# Substitutions in an antibody Fv modelled against a Bacillales lipoprotein

The target was a putative lipoprotein from Bacillales, with the sequence: MKKIVIPTLSIILLFGCSYEDEQDELGELSSEPLEVEIFLEPDVQVDESVEVETEVTQGGKPVDDAHEVEFEIRVADTEEGIFIEAEPQGDGIYSISYSFAEDGIYEVQSHVTARGMHIMPVETVKVHP

The starting Fv, its heavy chain (HC) and light chain (LC) each numbered sequentially, was: VH: EVKLLESGPGLVQPSQTLSLTCTVSGFSLTDHSVSWVRQPPGKGLEWIAAISGAGGTDYNSALKSRLSINRDTSKSQVFLKMNSLQTEDTAIYFCTRLSFGDDGGYWGPGTMVTVSS VL: DIQMTQSPPSLSASLGDKVTITCQASQDIDKALAWYQQKPGKAPRQLIRYASRLILGTPSRFSGSGSGRDFSFSISNVASEDIASYYCLQFKNLQTFGAGTKLEIK

Predicted complex (target, then binder):
Amino acid sequence: MKKIVIPTLSIILLFGCSYEDEQDELGELSSEPLEVEIFLEPDVQVDESVEVETEVTQGGKPVDDAHEVEFEIRVADTEEGIFIEAEPQGDGIYSISYSFAEDGIYEVQSHVTARGMHIMPVETVKVHP
Amino acid sequence: EVKLLESGPGLVQPSQTLSLTCTVSGFSLTDHSVSWVRQPPGKGLEWIAAISGAGGTDYNSALKSRLSINRDTSKSQVFLKMNSLQTEDTAIYFCTRLSFGDDGGYWGPGTMVTVSS
Amino acid sequence: DIQMTQSPPSLSASLGDKVTITCQASQDIDKALAWYQQKPGKAPRQLIRYASRLILGTPSRFSGSGSGRDFSFSISNVASEDIASYYCLQFKNLQTFGAGTKLEIK
Repeated sequence: MKKIVIPTLSIILLFGCSYEDEQDELGELSSEPLEVEIFLEPDVQVDESVEVETEVTQGGKPVDDAHEVEFEIRVADTEEGIFIEAEPQGDGIYSISYSFAEDGIYEVQSHVTARGMHIMPVETVKVHP
Repeated sequence: EVKLLESGPGLVQPSQTLSLTCTVSGFSLTDHSVSWVRQPPGKGLEWIAAISGAGGTDYNSALKSRLSINRDTSKSQVFLKMNSLQTEDTAIYFCTRLSFGDDGGYWGPGTMVTVSS
Repeated sequence: DIQMTQSPPSLSASLGDKVTITCQASQDIDKALAWYQQKPGKAPRQLIRYASRLILGTPSRFSGSGSGRDFSFSISNVASEDIASYYCLQFKNLQTFGAGTKLEIK
């Protein structure tokens, strides 16, 4: 015989609840650091279409409401680059599809603004002729 | 086109509560954070609060005990409340969607709030 | 909260001068710094993102540099339309404006 007992325990926890406990959960973003990672093939070909992804999590949970996510793509050791707005994919993933017109070594940096934070990881990619 | 427009009481007495409304258009509040920034006359800009797309809130730590930010996503409105007003809270209050992308962000024209007896 | 120390609080320049404004962050903010212009009676306008990148439409006489904690903003060939207050903004964690610099033209 199967019985549902769990709902009764929830009700007990709510009895006489302090208004203090609810304020912090409802009103504040987590203090946990934003975790941002880039997923990109380290070696690609000129004119090859590749997916560039960045994963955004906080406390192990996906962040799907990032304020802005862009990728900056630049030749390594230069300050000039292009910016491309990423598309949200769900599960904390933001991505672009990109192809490199010239061989060389590039830096791909994600720029993630979310949860009051801005995190800018960088990855290197080698583009082969 | 993205727009933000502030509205508020203009003149408020000390110790009262300020209530400001930001009405937005051209984007969904569930997709972007909206911030409040104030500027006392002749002084600099001060970021004071934000509400994120998920509804999470952030506050300037010096003001946090007096601030509350909320929204109504169906009406495209963001609300700011500030308790226990003092004359030092006299400022232009801007509603803004800050951006660190190419568009440079979006600002309302600001609304003047004077705290005076 | 991250504090931003901006200097000088005011500048007086002649047309054609180069001027430089600095901001120092209380902790490492990488390149998460923007520069804003505010003309009298107007909302602020962003000129520079990521410390050195001009926003589309920003004249090339504006420039920015720095990373970590120390940042600078320069106007070369100052023009009369540059009469404004200038602010840095850190956006690494929350947002903090510098106190601002008023630029006057003689």

All structures and binding effects described here, however plausible, were computed rather than measured.

## CDR-H1, CDR-H3 and CDR-L3

The first candidate combined HC H32R with LC K92I. HC H32 had rested against target H67 and hydrogen-bonded to its backbone, while LC K92 had paired backbone to backbone with target H118. Relative to the starting design, the substitutions made the predicted interaction stronger, and this candidate became the template, the design on which further changes were made. HC R32 lost the hydrogen bond but stayed against H67 and formed a salt bridge with target E85, while LC I92 kept the backbone pairing. Arginine plausibly suited this acidic surface, although neither substitution was tested alone.

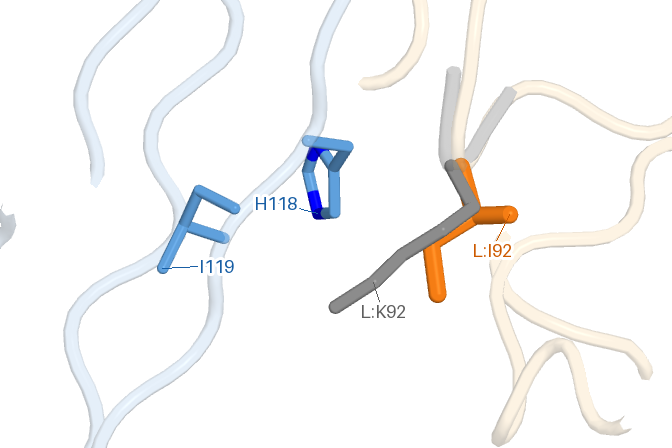
LC K92I beside target H118 and I119, with the old side chain in gray, the new one in orange and target residues in blue. These views use one predicted model apiece and draw its polar contacts as dashes; the text counts only contacts that most of the models share.

HC S99E and LC F91P replaced a serine hydrogen-bonded to target E68 and a phenylalanine lying against target H118. The essential finding was that the pair greatly weakened the predicted interaction. The complex could not be modelled reliably, so new contacts were unknown. Glutamate may have been repelled by E68, and proline may have distorted CDR-L3 while removing an aromatic contact.

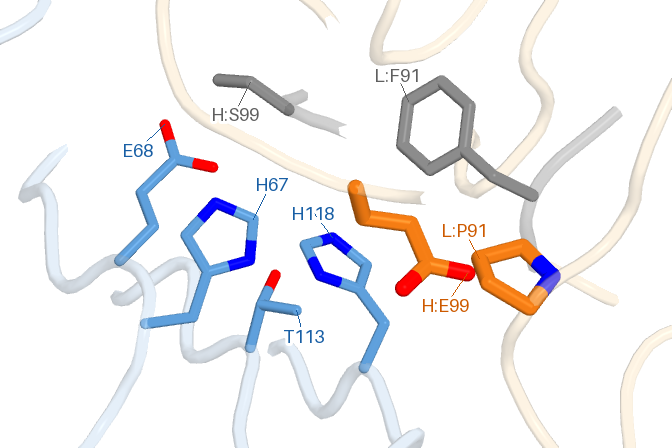
HC S99E and LC F91P with target H67, E68, T113 and H118.

HC D31L and LC I92N altered an aspartate that only grazed target A66 and the isoleucine whose backbone bonded to target H118. In the prediction, this variant seemed to bind far less strongly than the template. HC L31 just reached target E85, and LC N92 retained the backbone bond. The Fv shifted, however, drawing HC R32 off target H67 and rearranging the hydrogen bonds to target H67 and D65. The local contacts did not reveal which substitution was responsible.

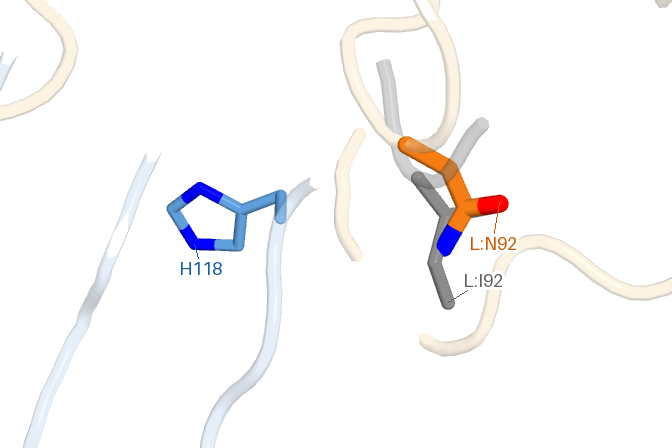
LC I92N beside target H118.

HC G101D and LC L94I changed a glycine whose backbone bonded to target E68 and a leucine that leaned on target G116 and paired with its backbone. The mutant was expected to bind much less avidly than the template. LC I94 kept the pairing but lost the packing. HC D101 bonded through its backbone to target E70, bringing their negative charges close, and the Fv shifted with the same rearrangement around target H67. Repulsion was a likely contributor, though it could not be separated from the LC change.

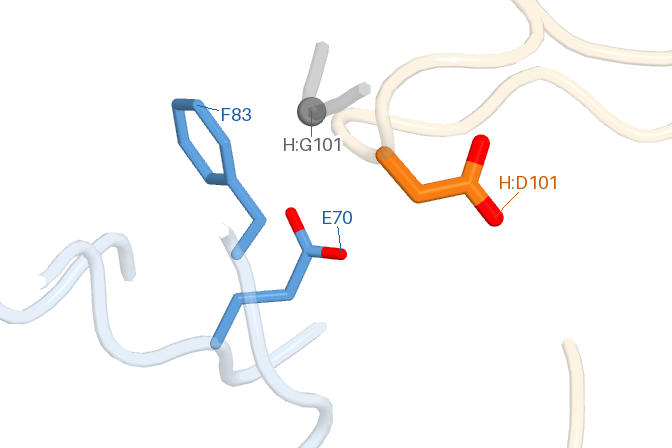
HC G101D near target E70 and F83, with the old binder superimposed on the new pose.

## CDR-L2, CDR-L1 and CDR-H2

LC R53K exchanged an arginine that formed a salt bridge with target E72, bonded to the backbone of target E79 and lay against target F83. Under this substitution, the interface was predicted to become stronger, and the lysine was carried forward. It kept the E79 and F83 contacts but lacked the salt bridge in this model, so the contacts did not explain the gain.

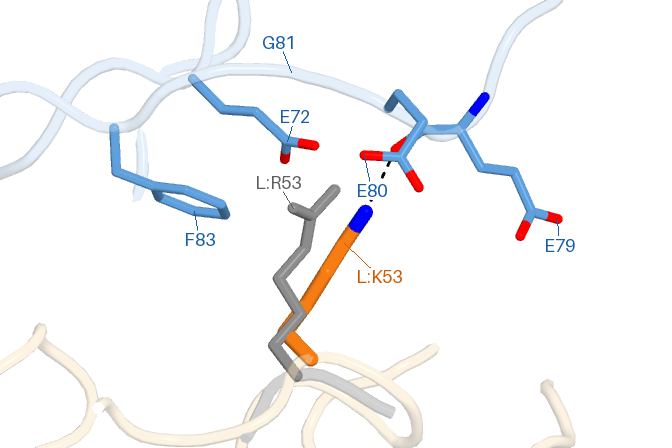
LC R53K among target E72, E79 and F83.

HC S52T and LC K31T replaced a serine hydrogen-bonded to target D65 and a lysine salt-bridged to target E79. With both applied, predicted binding was enhanced, and the candidate became the template. HC T52 preserved the D65 bond, whereas LC T31 gave up the salt bridge and merely brushed target M120. HC A54 released its bond to D65, and HC A54, G55 and T57 paired with the backbones of target L26, G27 and L29, respectively. This pairing probably outweighed the lost salt bridge. The branched threonine at HC 52 may have steadied CDR-H2, but its contribution was not isolated.

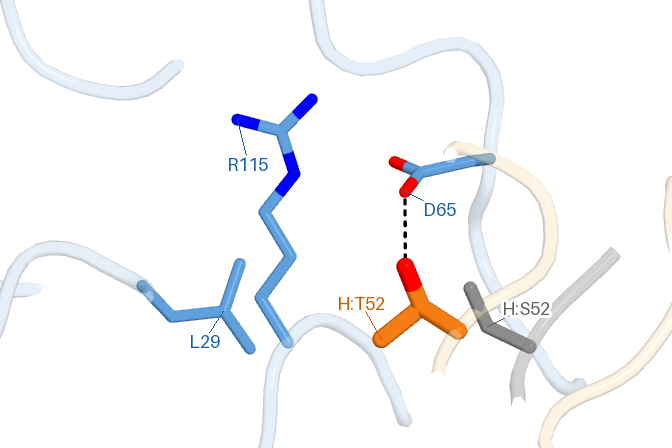
HC S52T with target L29, D65 and R115.

## The glycines of CDR-H3 and CDR-H2

HC G101I added a side chain where glycine had made only marginal contact with target E68 and E70. Relative to the template, it made the modelled interaction weaker. The isoleucine pressed against both glutamates, while CDR-H2 lost its backbone bonds to target L26 and G27 and HC A54 bonded again to target D65. A bulky hydrocarbon was probably a poor neighbor for carboxylates, which favor water or polar partners.

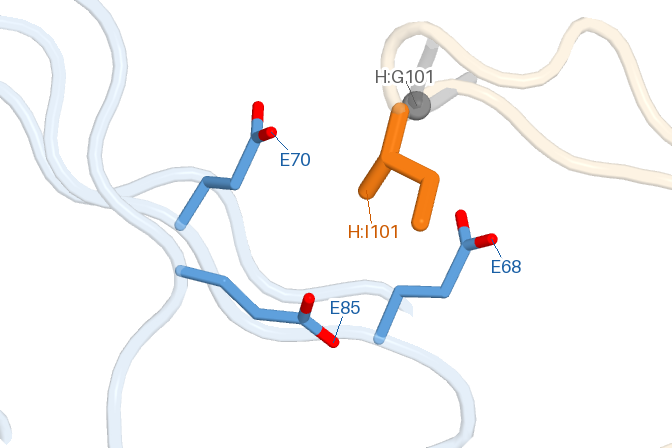
HC G101I beside target E68, E70 and E85.

HC G56W and LC N93I concerned lightly engaged residues, the glycine skirting target L26, G27 and L29, and the asparagine target G116 and M117. The main result was a weakening of the predicted interaction. HC W56 settled against target L26, L29, S30 and R115, and LC I93 scarcely met G116. The CDR-H2 backbone bonds to L26 and G27 again disappeared, suggesting that added packing could not replace them, although the LC substitution may also have mattered.

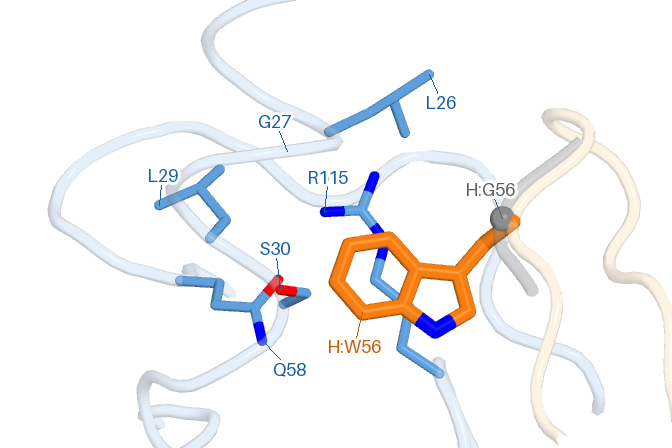
HC G56W among target L26, G27, L29, S30 and R115.

## Residues facing the target's strands

HC S33N and LC Y50R were introduced together. The serine had adjoined target H67 and bonded to it through its own backbone, while the tyrosine had nestled among target F83, H111 and H118, hydrogen-bonding to H111. It seemed from the computation that the variant bound far less strongly than the template. No dependable binding geometry emerged. Arginine may have fitted poorly among the target's rings, but disruption by the larger side chain at HC 33 was also possible.

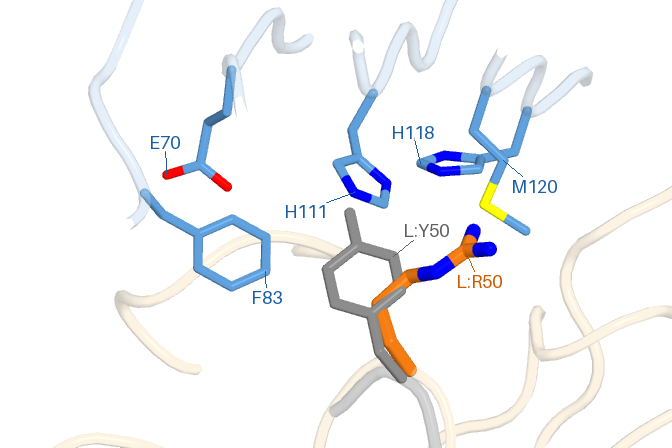
LC Y50R near target F83, H111 and H118, with the variant superimposed on the earlier design's pose.

HC F100R removed a phenylalanine whose backbone bonded to target E68 and which, in the starting design, had also rested on target T113. This mutant was expected to bind much less avidly than the template. The arginine lay along target E68 and E85 and formed a salt bridge with the latter. The Fv moved, however, and HC R32 lost its H67 packing and E68 salt bridge, HC S33 lost its bond to H67, and LC K53 approached the similarly charged target R74. The new arginine may have competed for an acidic patch that HC R32 already served.

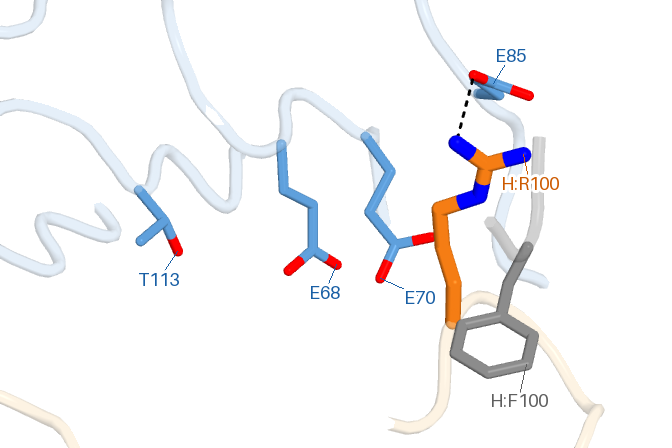
HC F100R with target E68, E70, E85 and T113.

HC F100H placed a smaller, polar ring at the same position beside target E68. Under this substitution, the computed interface became much weaker. The backbone bond to E68 survived, but the salt bridge from HC R32 to E68 was lost, as were the bonds from HC T52 to target D65 and from HC A54 to target L26. Both replacements suggested that the hydrophobic phenyl ring helped to position the surrounding loops, a role its direct contacts did not show.

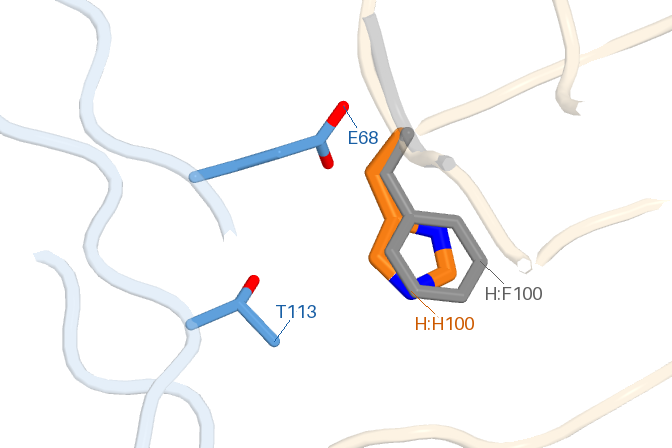
HC F100H beside target E68 and T113.

## Around target L29 and G116

HC G56V and LC L94V changed the glycine bordering target L26, G27 and L29 and the leucine paired with the backbone of target G116. With these applied, predicted binding was reduced. LC V94 kept its pairing, and HC V56 made contact with target L26, E28, L29 and R115, but HC A54 and G55 lost their backbone bonds to the target loop. Since valine and tryptophan accompanied similar losses, that pairing may have required glycine's small size or flexibility at HC 56, though both candidates also carried an LC substitution.

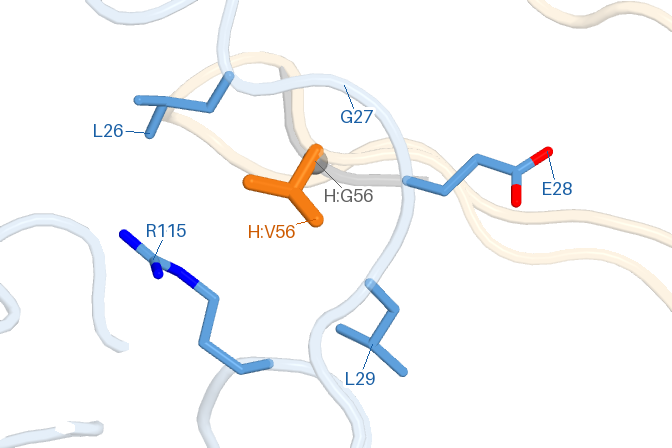
HC G56V among target L26, G27, E28, L29 and R115.

HC D58Y replaced an aspartate resting against target L29. Relative to the template, it made the predicted interaction neither appreciably stronger nor weaker, and it was not retained. The tyrosine kept the L29 contact, reached target R115 and G116, and hydrogen-bonded to the G116 backbone. The position apparently had room for a ring, but the added contacts brought no evident benefit.

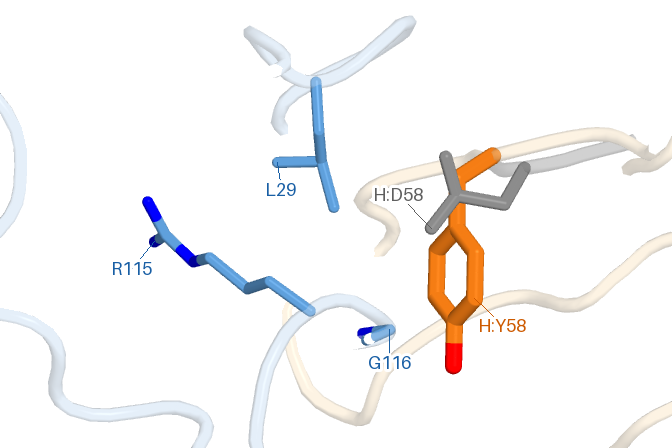
HC D58Y with target L29, R115 and G116.

## Around target F83 and H111

LC Y50W enlarged the aromatic residue that sat among target F83, H111 and H118 and hydrogen-bonded to H111. The central observation was that it greatly weakened the modelled interaction. Tryptophan still met F83 and H111 but lost the hydrogen bond and the H118 contact. The site probably depended on tyrosine's particular shape and hydroxyl group, consistent with the earlier candidate containing LC Y50R.

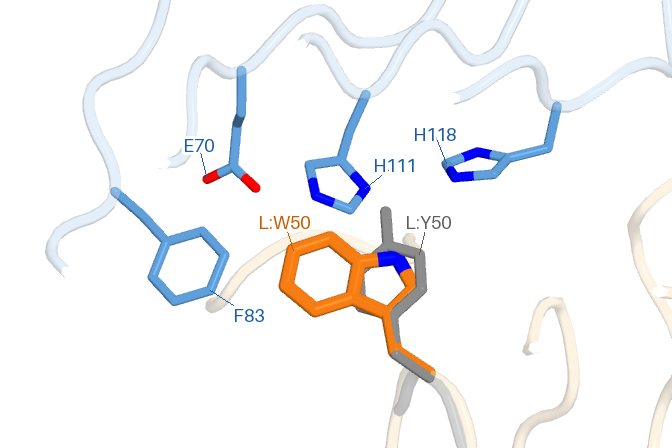
LC Y50W near target E70, F83, H111 and H118, with the old binder superimposed on the new pose.

## The interface as a whole

The best design carried HC H32R and S52T with LC K31T, R53K and K92I. Its interface was modelled with confidence, and it was predicted to bind far more strongly than the starting Fv.

Its sequence was: VH: EVKLLESGPGLVQPSQTLSLTCTVSGFSLTDRSVSWVRQPPGKGLEWIAAITGAGGTDYNSALKSRLSINRDTSKSQVFLKMNSLQTEDTAIYFCTRLSFGDDGGYWGPGTMVTVSS VL: DIQMTQSPPSLSASLGDKVTITCQASQDIDTALAWYQQKPGKAPRQLIRYASKLILGTPSRFSGSGSGRDFSFSISNVASEDIASYYCLQFINLQTFGAGTKLEIK

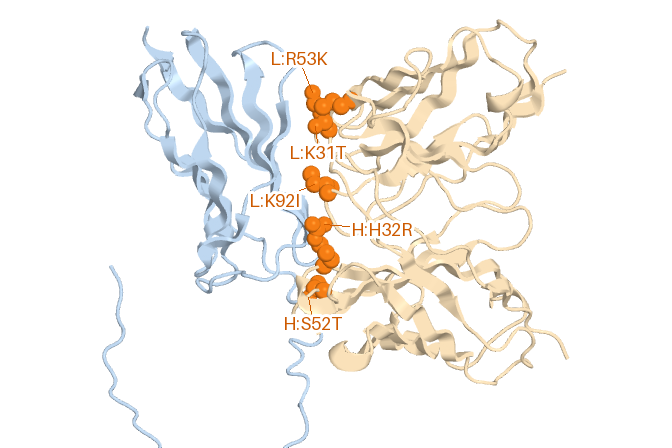
The whole final complex, with the target in pale blue, the binder in pale orange and side chains that differ from the start as orange spheres.

The predictions favored a binder that met this acidic target with well-placed positive charges: arginine at HC 32 against target E68 and E85, arginine at LC 49 against target E70, and lysine at LC 53, which reached target E72 in the final model. Framework residues HC K64 and R71 added salt bridges to target E28 and E25. Of the retained substitutions, only LC R53K was assessed alone.

The clearest side-chain preferences were for phenylalanine at HC 100 and tyrosine at LC 50. The favored design also kept serines at HC 33 and 99 beside target H67 and E68, and LC F91 against target H118. Backbone pairing carried much of the remainder, joining LC 92 and 94 to target H118 and G116, and CDR-H2, with threonine at HC 52 and glycine at HC 56, to the target loop from L26 to L29.

The predictions disfavored replacing HC F100 or LC Y50 and adding hydrophobic bulk at HC 101. Less certainly, because the substitutions were paired, they disfavored acidic residues at HC 99 and 101, proline at LC 91 and larger residues at HC 56. New side-chain contacts were generally not favored where they came at the cost of the backbone pairing.